Antibody Fv variants against a DOD-type homing endonuclease domain protein

The target is a DOD-type homing endonuclease domain-containing protein from Armatimonadota.

Target sequence: MGNPKLTGILTVTPGRNVIEGLESYFAANGCVRIADSARRNAEGQKYKKGYEVRLVAASLDELFDIQGLLVEAGLSFGRPYVKARRIVQPIYGRDNVKRFLELMGESLDI

Starting Fv, with heavy (HC) and light (LC) chains each numbered sequentially: VH: QVQLVQSGAEVKKPGASVKVSCKAFGYTFTDYSIHWVRQAPGQGLEWVGWIIPELDLTNYAQKFQGRVTMTRDTSISTAYMELSRLRSDDTAVYYCARAEKFNYDLDIWGQGTMVTVSS VL: DIQMTQSPSSVSASVGDRVTIACRASESVQGDLNWYQQRPGKAPQLLIYAASSLQSGVPSRFSGSGSGTDFTLTINSLQPEDFATYYCQQGILRPATFGGGTKLEIK

The two are predicted to dock like this:
Amino acid sequence: MGNPKLTGILTVTPGRNVIEGLESYFAANGCVRIADSARRNAEGQKYKKGYEVRLVAASLDELFDIQGLLVEAGLSFGRPYVKARRIVQPIYGRDNVKRFLELMGESLDI
Amino acid sequence: QVQLVQSGAEVKKPGASVKVSCKAFGYTFTDYSIHWVRQAPGQGLEWVGWIIPELDLTNYAQKFQGRVTMTRDTSISTAYMELSRLRSDDTAVYYCARAEKFNYDLDIWGQGTMVTVSS
Amino acid sequence: DIQMTQSPSSVSASVGDRVTIACRASESVQGDLNWYQQRPGKAPQLLIYAASSLQSGVPSRFSGSGSGTDFTLTINSLQPEDFATYYCQQGILRPATFGGGTKLEIK
Repeated sequence: MGNPKLTGILTVTPGRNVIEGLESYFAANGCVRIADSARRNAEGQKYKKGYEVRLVAASLDELFDIQGLLVEAGLSFGRPYVKARRIVQPIYGRDNVKRFLELMGESLDI
Repeated sequence: QVQLVQSGAEVKKPGASVKVSCKAFGYTFTDYSIHWVRQAPGQGLEWVGWIIPELDLTNYAQKFQGRVTMTRDTSISTAYMELSRLRSDDTAVYYCARAEKFNYDLDIWGQGTMVTVSS
Repeated sequence: DIQMTQSPSSVSASVGDRVTIACRASESVQGDLNWYQQRPGKAPQLLIYAASSLQSGVPSRFSGSGSGTDFTLTINSLQPEDFATYYCQQGILRPATFGGGTKLEIK
């Protein structure tokens, strides 16, 4: 299952173990931030700003596992950061966030 | 003047250990990570591992796991790499380099430390 | 581990020429691809990060392109100080890995 090449848009279907792994991390401590839907509806603007999924890694081993799963899923991801002594792996961008949530069985209303 | 200054060349026998230092100047040491990269004579670059000094968090390439230890002393803005059970194929220039935490963009490099392992 | 393959392994060119160097990853590194220049006897220096972003202080004759698995470093209007070895490096997954290098010789 090779990554075909590009950008933040998934072009392959990830294997079941990849989805289940990401689901486990997302369910444990994941959170989602999305664009202000009221501004989008009222103003008609493209609301790509502020889209983020955060996955929390309890260790470096978890961080690297998350990153491997994201690569296999064909999802772009941002640079990890530390917040409140926790390691956060962000996924940025409307298309990436939407695709991630679809893989998790969630609806993104945007 | 952001720079990394490394300790001097070392000559070791097989089975010994070596500890290389890397002192940071001109930036806040704990805001960045330190990576170690080596280069055998006439060869390419090989990543050894990194340390995030703020967290004392380390990650090593599998090839070096069990033989390398990366440490730091934040009071003197210095990182260390110790490699044990040296072999002749550990002969290389060892570089320290800076990146942002969890990042591999090595933007500032030390001058390198030649480690020679010979019987 | 992600293997990085550079080509060519060496190239000779004249001052003023345009030179391209290729780097291929064994699996997608997305846009997480860096280029380094190493002059003889010196430490490497970062030229390009994120495939196409020029590091501060690097002359505009250097440029990078590509995404996924195929990347290119281009040097326009080659200068004598560009005599060096060039390395690509992926940073998407540990361990970070480098290409084998391309030695640029200037006539």

All structures and effects on binding here are computed predictions, presumably reasonable guesses, and none is a measured result.

The first design makes HC F102Y in CDR-H3, where the phenylalanine rests against target L63, P80 and V82. Predicted binding falls far behind that of the starting Fv, which remains the working design. The variant cannot be placed reliably on the target, so there are no new contacts to read. Tyrosine adds only a hydroxyl, which suggests that this nonpolar patch lacks either room or a hydrogen-bond partner for it.

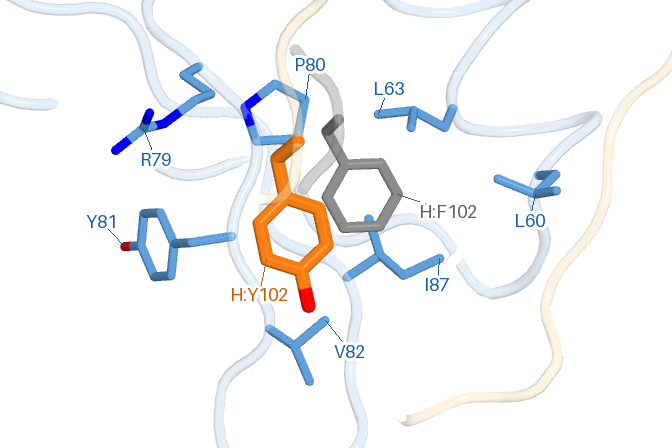
HC F102Y laid onto the earlier pose, with the old side chain gray, the new one orange, and target residues including L63, P80 and V82 blue. Here and below, any dashes link polar atoms that lie close in one sampled model; the description keeps to bonds found in a majority of the models.

Next comes HC W50F/N59M with LC L93W. HC W50 touches target L60, HC N59 touches target F64, and LC L93 lies along target Q67, G68 and V71, all helical residues. Interaction with the target is predicted to be disfavoured, and the set is dropped. Both HC positions keep their partners, but LC W93 meets target Q67 and F77 in a shifted pose. HC L55 gains target V82, while LC Q30 loses its hydrogen bonds and LC I92 loses target V71. The tryptophan may be too bulky against the helix, though its effect is not isolated.

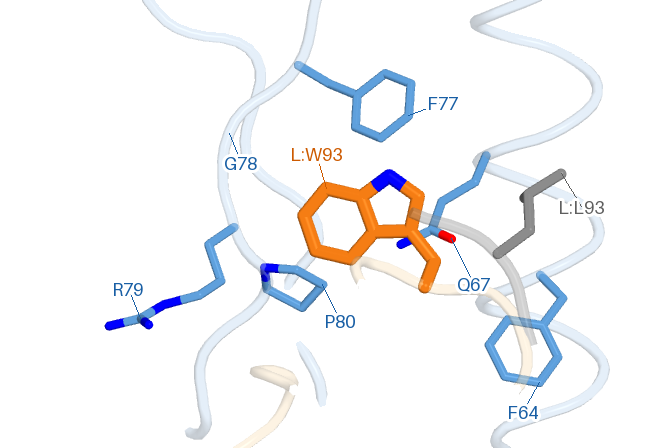
LC L93W near target F64, Q67 and F77, with the old binder laid onto the new pose.

HC K101R/N103S/D107E alters CDR-H3, where K101 and N103 only graze target R79 and D107 has no lasting target contact. With these mutations the modelled complex is weaker, so they are not kept. HC R101 and S103 remain marginal, and E107 stays out of contact. Elsewhere, the salt bridge from HC E100 to target R79 disappears, as does the hydrogen bond from LC Q30 to target S76, so the cost may be indirect.

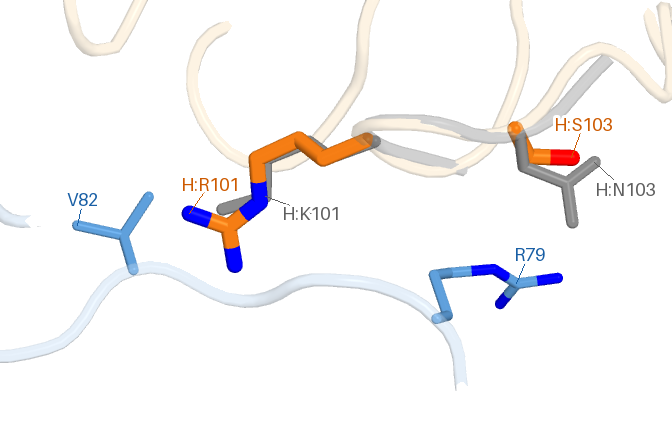
HC K101R/N103S beside target R79 and V82.

LC D32W replaces a CDR-L1 aspartate that has no consistent contact with the target. The complex is predicted to form more readily, and this becomes the working design. LC W32 brushes target F77 and R79, the pose moves, and HC E100 no longer lies closely against R79. A large aromatic ring may fill space that aspartate leaves empty, although such light contacts explain the gain only partly.

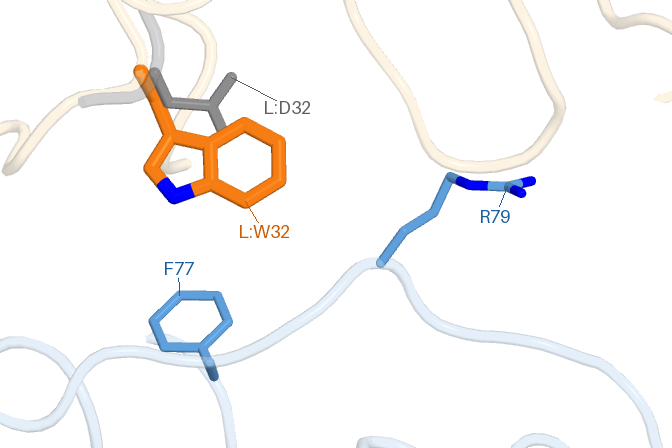
LC D32W with target F77 and R79.

HC N103E changes an asparagine that, in the new working design, leans on target R79. The complex is expected to be less stable, so asparagine stays. HC E103 keeps the contact and even adds a salt bridge to R79, so the contacts alone do not explain the result. Perhaps stripping water from another carboxylate near HC E100 costs more than the ion pair returns.

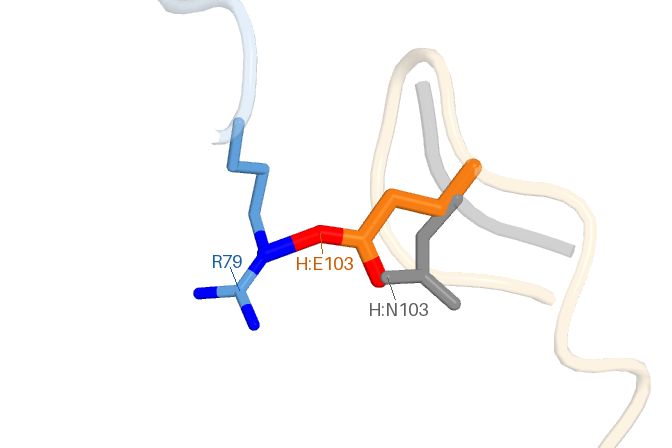
HC N103E beside target R79.

HC N103S puts a smaller, neutral residue in place of that same asparagine against target R79. Predicted binding resembles that of the working design, which is unchanged. Serine still reaches R79, suggesting that the amide is dispensable and a small polar side chain is enough.

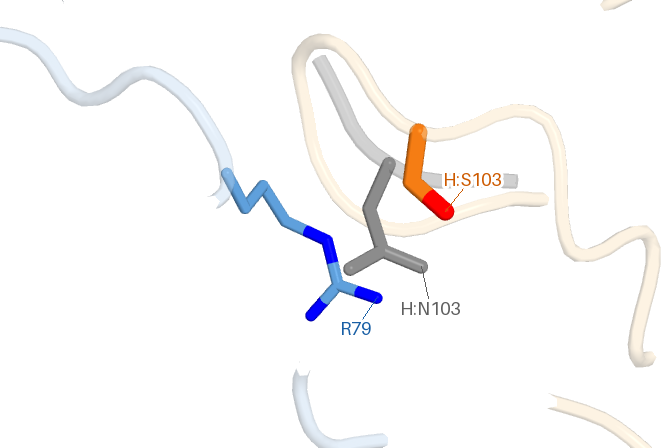
HC N103S beside target R79.

HC K101I replaces a lysine that only skims target P80. Interaction is predicted to be essentially unaffected, and lysine is retained. The isoleucine lightly touches target R79 and P80, while HC F102 loses target V82. This position probably sits too far toward the rim for a hydrophobic side chain to bury much surface.

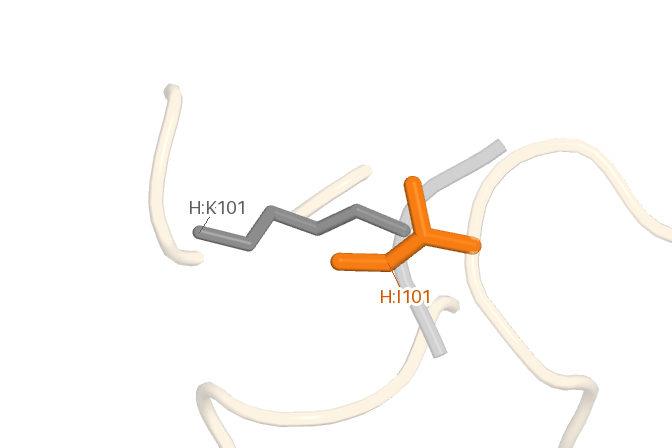
HC K101I, with no target residue close enough to draw.

Another design combines HC K101D/F102L with LC Q30L. Beforehand, HC K101 grazes target P80, HC F102 nestles among target L63, P80, V82 and I87, and LC Q30 hydrogen-bonds to target S76 and the L75 backbone. The computed complex is much weaker, and the mutations are discarded. HC D101 and L102 both reach target Y81, but L102 loses L63, and LC L30 trades the hydrogen bonds for contact with target F77. LC L93 also loses target V71. New contacts from HC L55 and an LC R94 salt bridge to target D61 apparently cannot compensate. Losing the phenyl ring is a plausible cause, but any of the mutations could contribute.

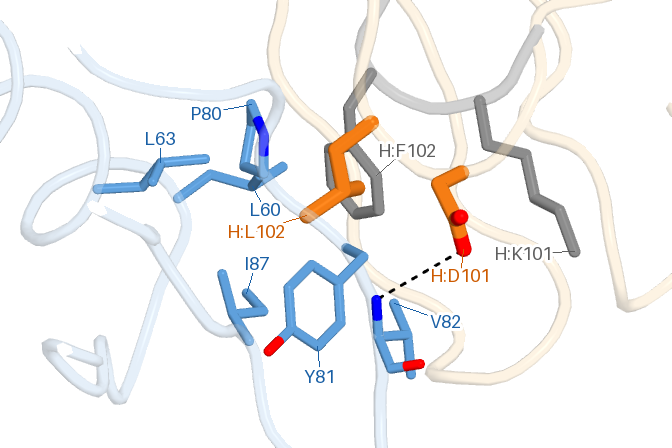
HC K101D/F102L among target residues including L63, P80, Y81 and V82.

Next is HC L55Y/N103S with LC I92L. HC L55, in CDR-H2, just reaches target V82, HC N103 lies against target R79, and LC I92, in CDR-L3, touches target V71 and F77. The complex is predicted to form more readily, and all three mutations enter the working design. HC Y55 now sits firmly against V82, while the other two keep their partners. The tyrosine's longer reach is the likeliest explanation, though this design alone cannot establish that.

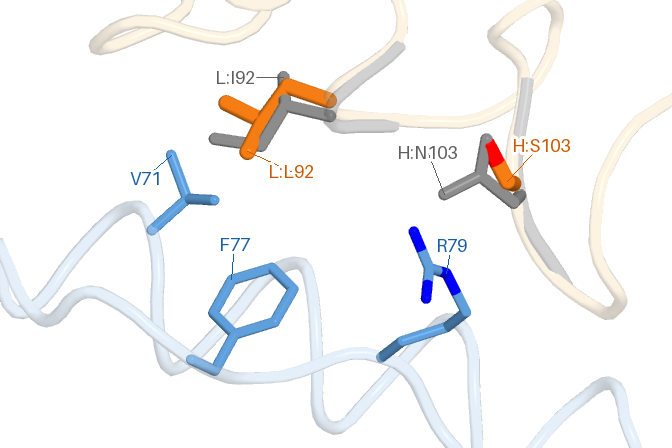
LC I92L and HC N103S with target V71, F77 and R79.

HC Y55L returns the tyrosine lying against target V82 to leucine. The complex is expected to be less stable, so tyrosine stays. Leucine makes only glancing contact with target V82 and R85, although HC W50 and F102 pick up contacts elsewhere. This reversal isolates HC position 55 and supports the idea that the ring helps by covering V82.

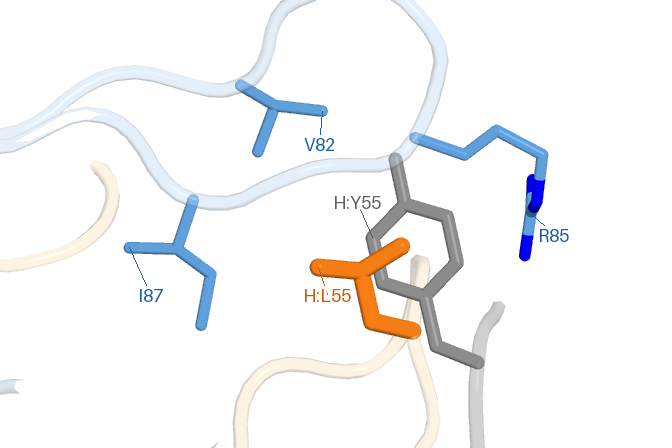
HC Y55L near target V82, R85 and I87.

HC L57D changes a CDR-H2 leucine that rests on target L60. Predicted binding trails that of the working design, and leucine is kept. The aspartate still touches L60 and hydrogen-bonds to its backbone, and HC I52 and F102 also reach L60, but HC E100 loses its salt bridge to target R79. A charge beside a hydrophobic side chain probably costs more than the hydrogen bond repays.

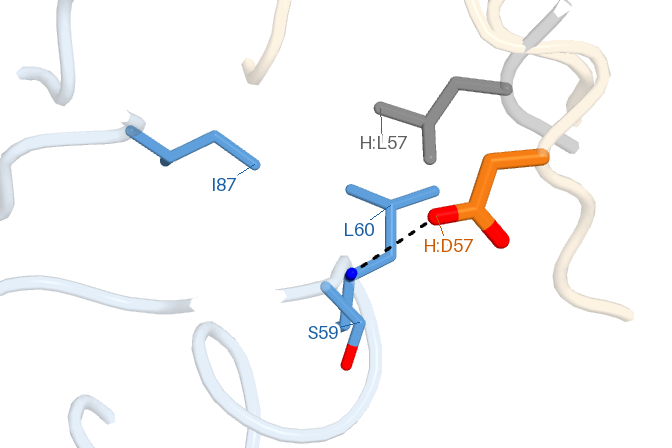
HC L57D with target S59, L60 and I87.

LC P95Y replaces a CDR-L3 proline that makes no sustained contact with the target. Interaction is predicted to be favoured, and the mutation joins the working design. The tyrosine has no sustained contact either, so the contacts offer no explanation. Replacing proline might let the loop settle differently, or the ring might support it from behind.

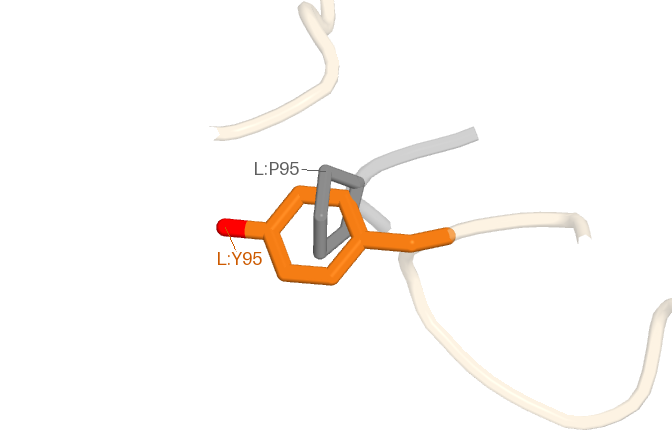
LC P95Y, with no target residue near enough to show.

LC Q30H/G31F/W32E rewrites part of CDR-L1. LC Q30 hydrogen-bonds to the target L75 backbone and touches S76, LC G31 grazes target P4, and LC W32 now lies against target N3, P4 and R79. The modelled complex is about as tight as before, so the working design stands. In a shifted pose, LC H30 meets target L6, LC F31 brushes target T7, and LC E32 contacts target K5 and hydrogen-bonds to the L6 backbone. The backbones of LC G91 and L92 also bond to target K5, while HC N59 and F102 lose target F64 and V82 respectively. A different grip on the target's N-terminal segment seems to offset what is lost.

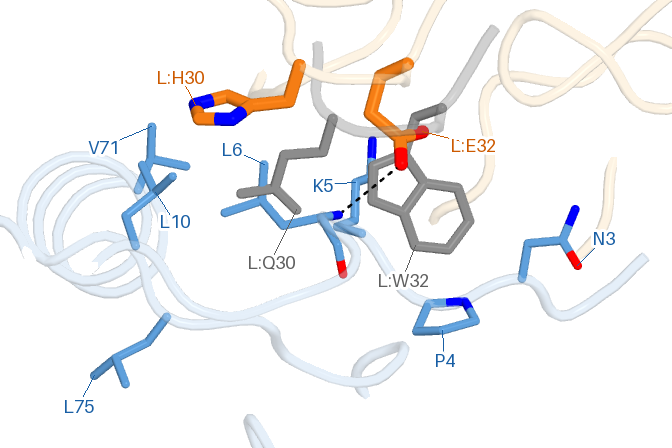
LC Q30H/W32E near target residues including N3, P4, K5, L6 and L75.

LC R94V replaces a CDR-L3 arginine that lies against target F64 and forms a salt bridge with target D61. The complex is predicted to form less readily, and arginine stays. Valine preserves the F64 contact but cannot pair with D61. Arginine probably suits this helix because it offers both a long stem for the ring and a positive tip for the carboxylate.

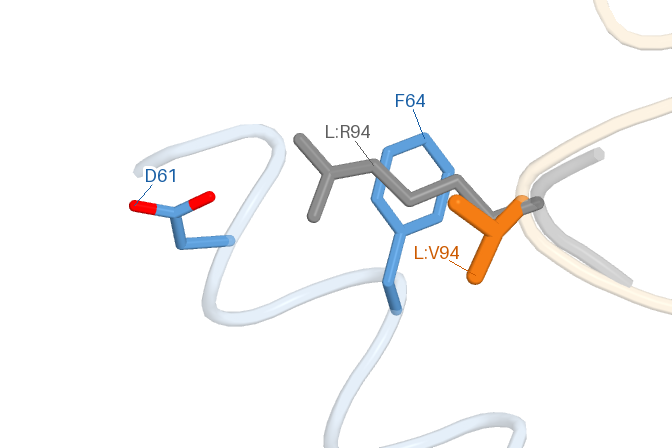
LC R94V with target D61 and F64.

HC L57Y/F102Y comes together with LC R94W. In the working design, HC L57 touches target L60, HC F102 touches target L63, P80 and V82, and LC R94 engages target D61 and F64. The complex is expected to be far less stable, and none of these is carried forward. HC Y57 contacts target L60 and F64 and hydrogen-bonds to D61, HC Y102 adds target L60 and I87, and LC W94 keeps F64 without the salt bridge. The pose shifts, separating HC W50, Y55 and N59 from their previous partners. The larger rings may crowd the interface. Their effects cannot be separated here, but HC F102Y and the loss of LC R94 each also lower predicted binding alone.

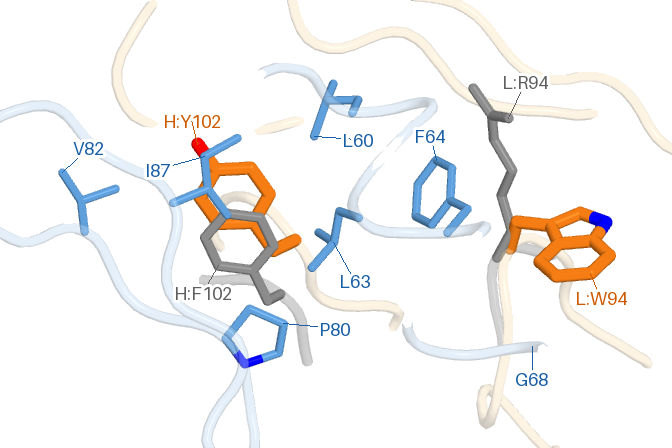
HC F102Y and LC R94W among target residues including L60, L63, F64, P80 and V82.

HC P53I changes a CDR-H2 proline with no regular target contact. Computed binding is close to that of the working design, which keeps its proline. Isoleucine also stays off the target, and the loop appears to tolerate either residue.

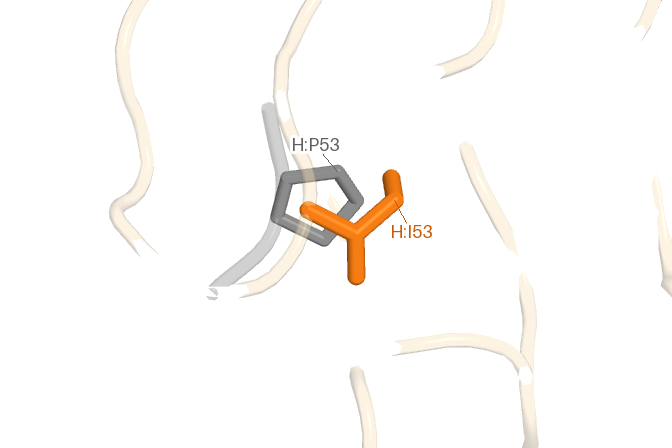
HC P53I, with no target residue within drawing range.

LC A50D replaces a CDR-L2 alanine that sits against target P4. Interaction is predicted to be largely unaffected, and alanine remains. The aspartate has no lasting target contact, which suggests that the small contact with P4 contributes little.

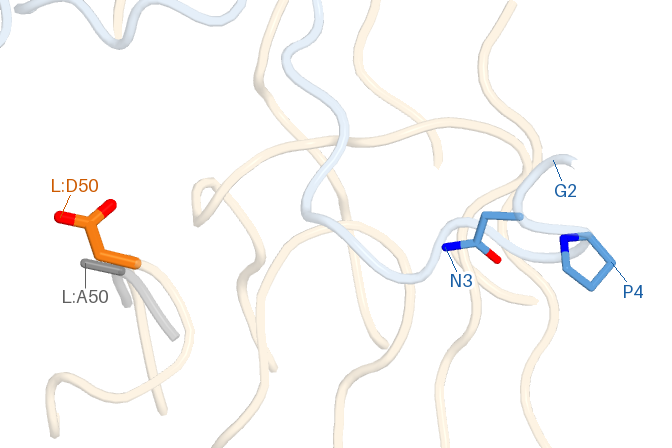
LC A50D near target G2, N3 and P4.

The best design overall carries HC L55Y/N103S and LC D32W/I92L/P95Y. Its predicted binding is far better than that of the starting Fv, and its interface is modelled with confidence.

Final sequence: VH: QVQLVQSGAEVKKPGASVKVSCKAFGYTFTDYSIHWVRQAPGQGLEWVGWIIPEYDLTNYAQKFQGRVTMTRDTSISTAYMELSRLRSDDTAVYYCARAEKFSYDLDIWGQGTMVTVSS VL: DIQMTQSPSSVSASVGDRVTIACRASESVQGWLNWYQQRPGKAPQLLIYAASSLQSGVPSRFSGSGSGTDFTLTINSLQPEDFATYYCQQGLLRYATFGGGTKLEIK

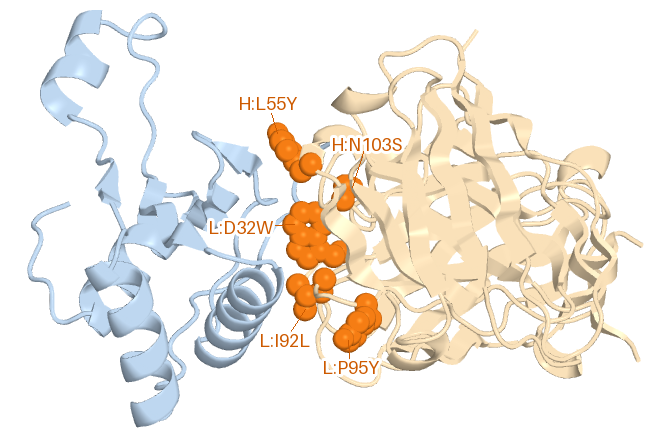
The whole final complex, with the target pale blue, the binder pale orange, and side chains that differ from the start as orange spheres.

For this target, the predictions favour nonpolar coverage of the helix face from L60 to V71 and the neighbouring P80 and V82. On the heavy chain, that means phenylalanine at 102 against target L63, P80 and V82, tyrosine at 55 over V82, and leucine at 57 on target L60. HC W50 and N59 also contact the helix, though neither is varied alone. HC 103 does well with a small neutral residue beside target R79.

On the light chain, the predictions favour arginine at 94 for target D61 and F64, tryptophan over aspartate at 32, and tyrosine over proline at 95, despite its lack of direct contact. Leucines at LC 92 and 93 meet target V71 and Q67, and LC Q30 bonds to the target L75 backbone, although a rebuilt CDR-L1 does about as well.

The predictions argue against a hydroxyl on the HC 102 ring, acidic residues at HC 57 or 103, and giving up the LC 94 salt bridge. Combinations placing tryptophan at LC 93 or 94 also fare poorly. An added hydrogen bond or salt bridge is not enough to improve predicted binding here, so weigh it against the charge it buries and the packing it disturbs.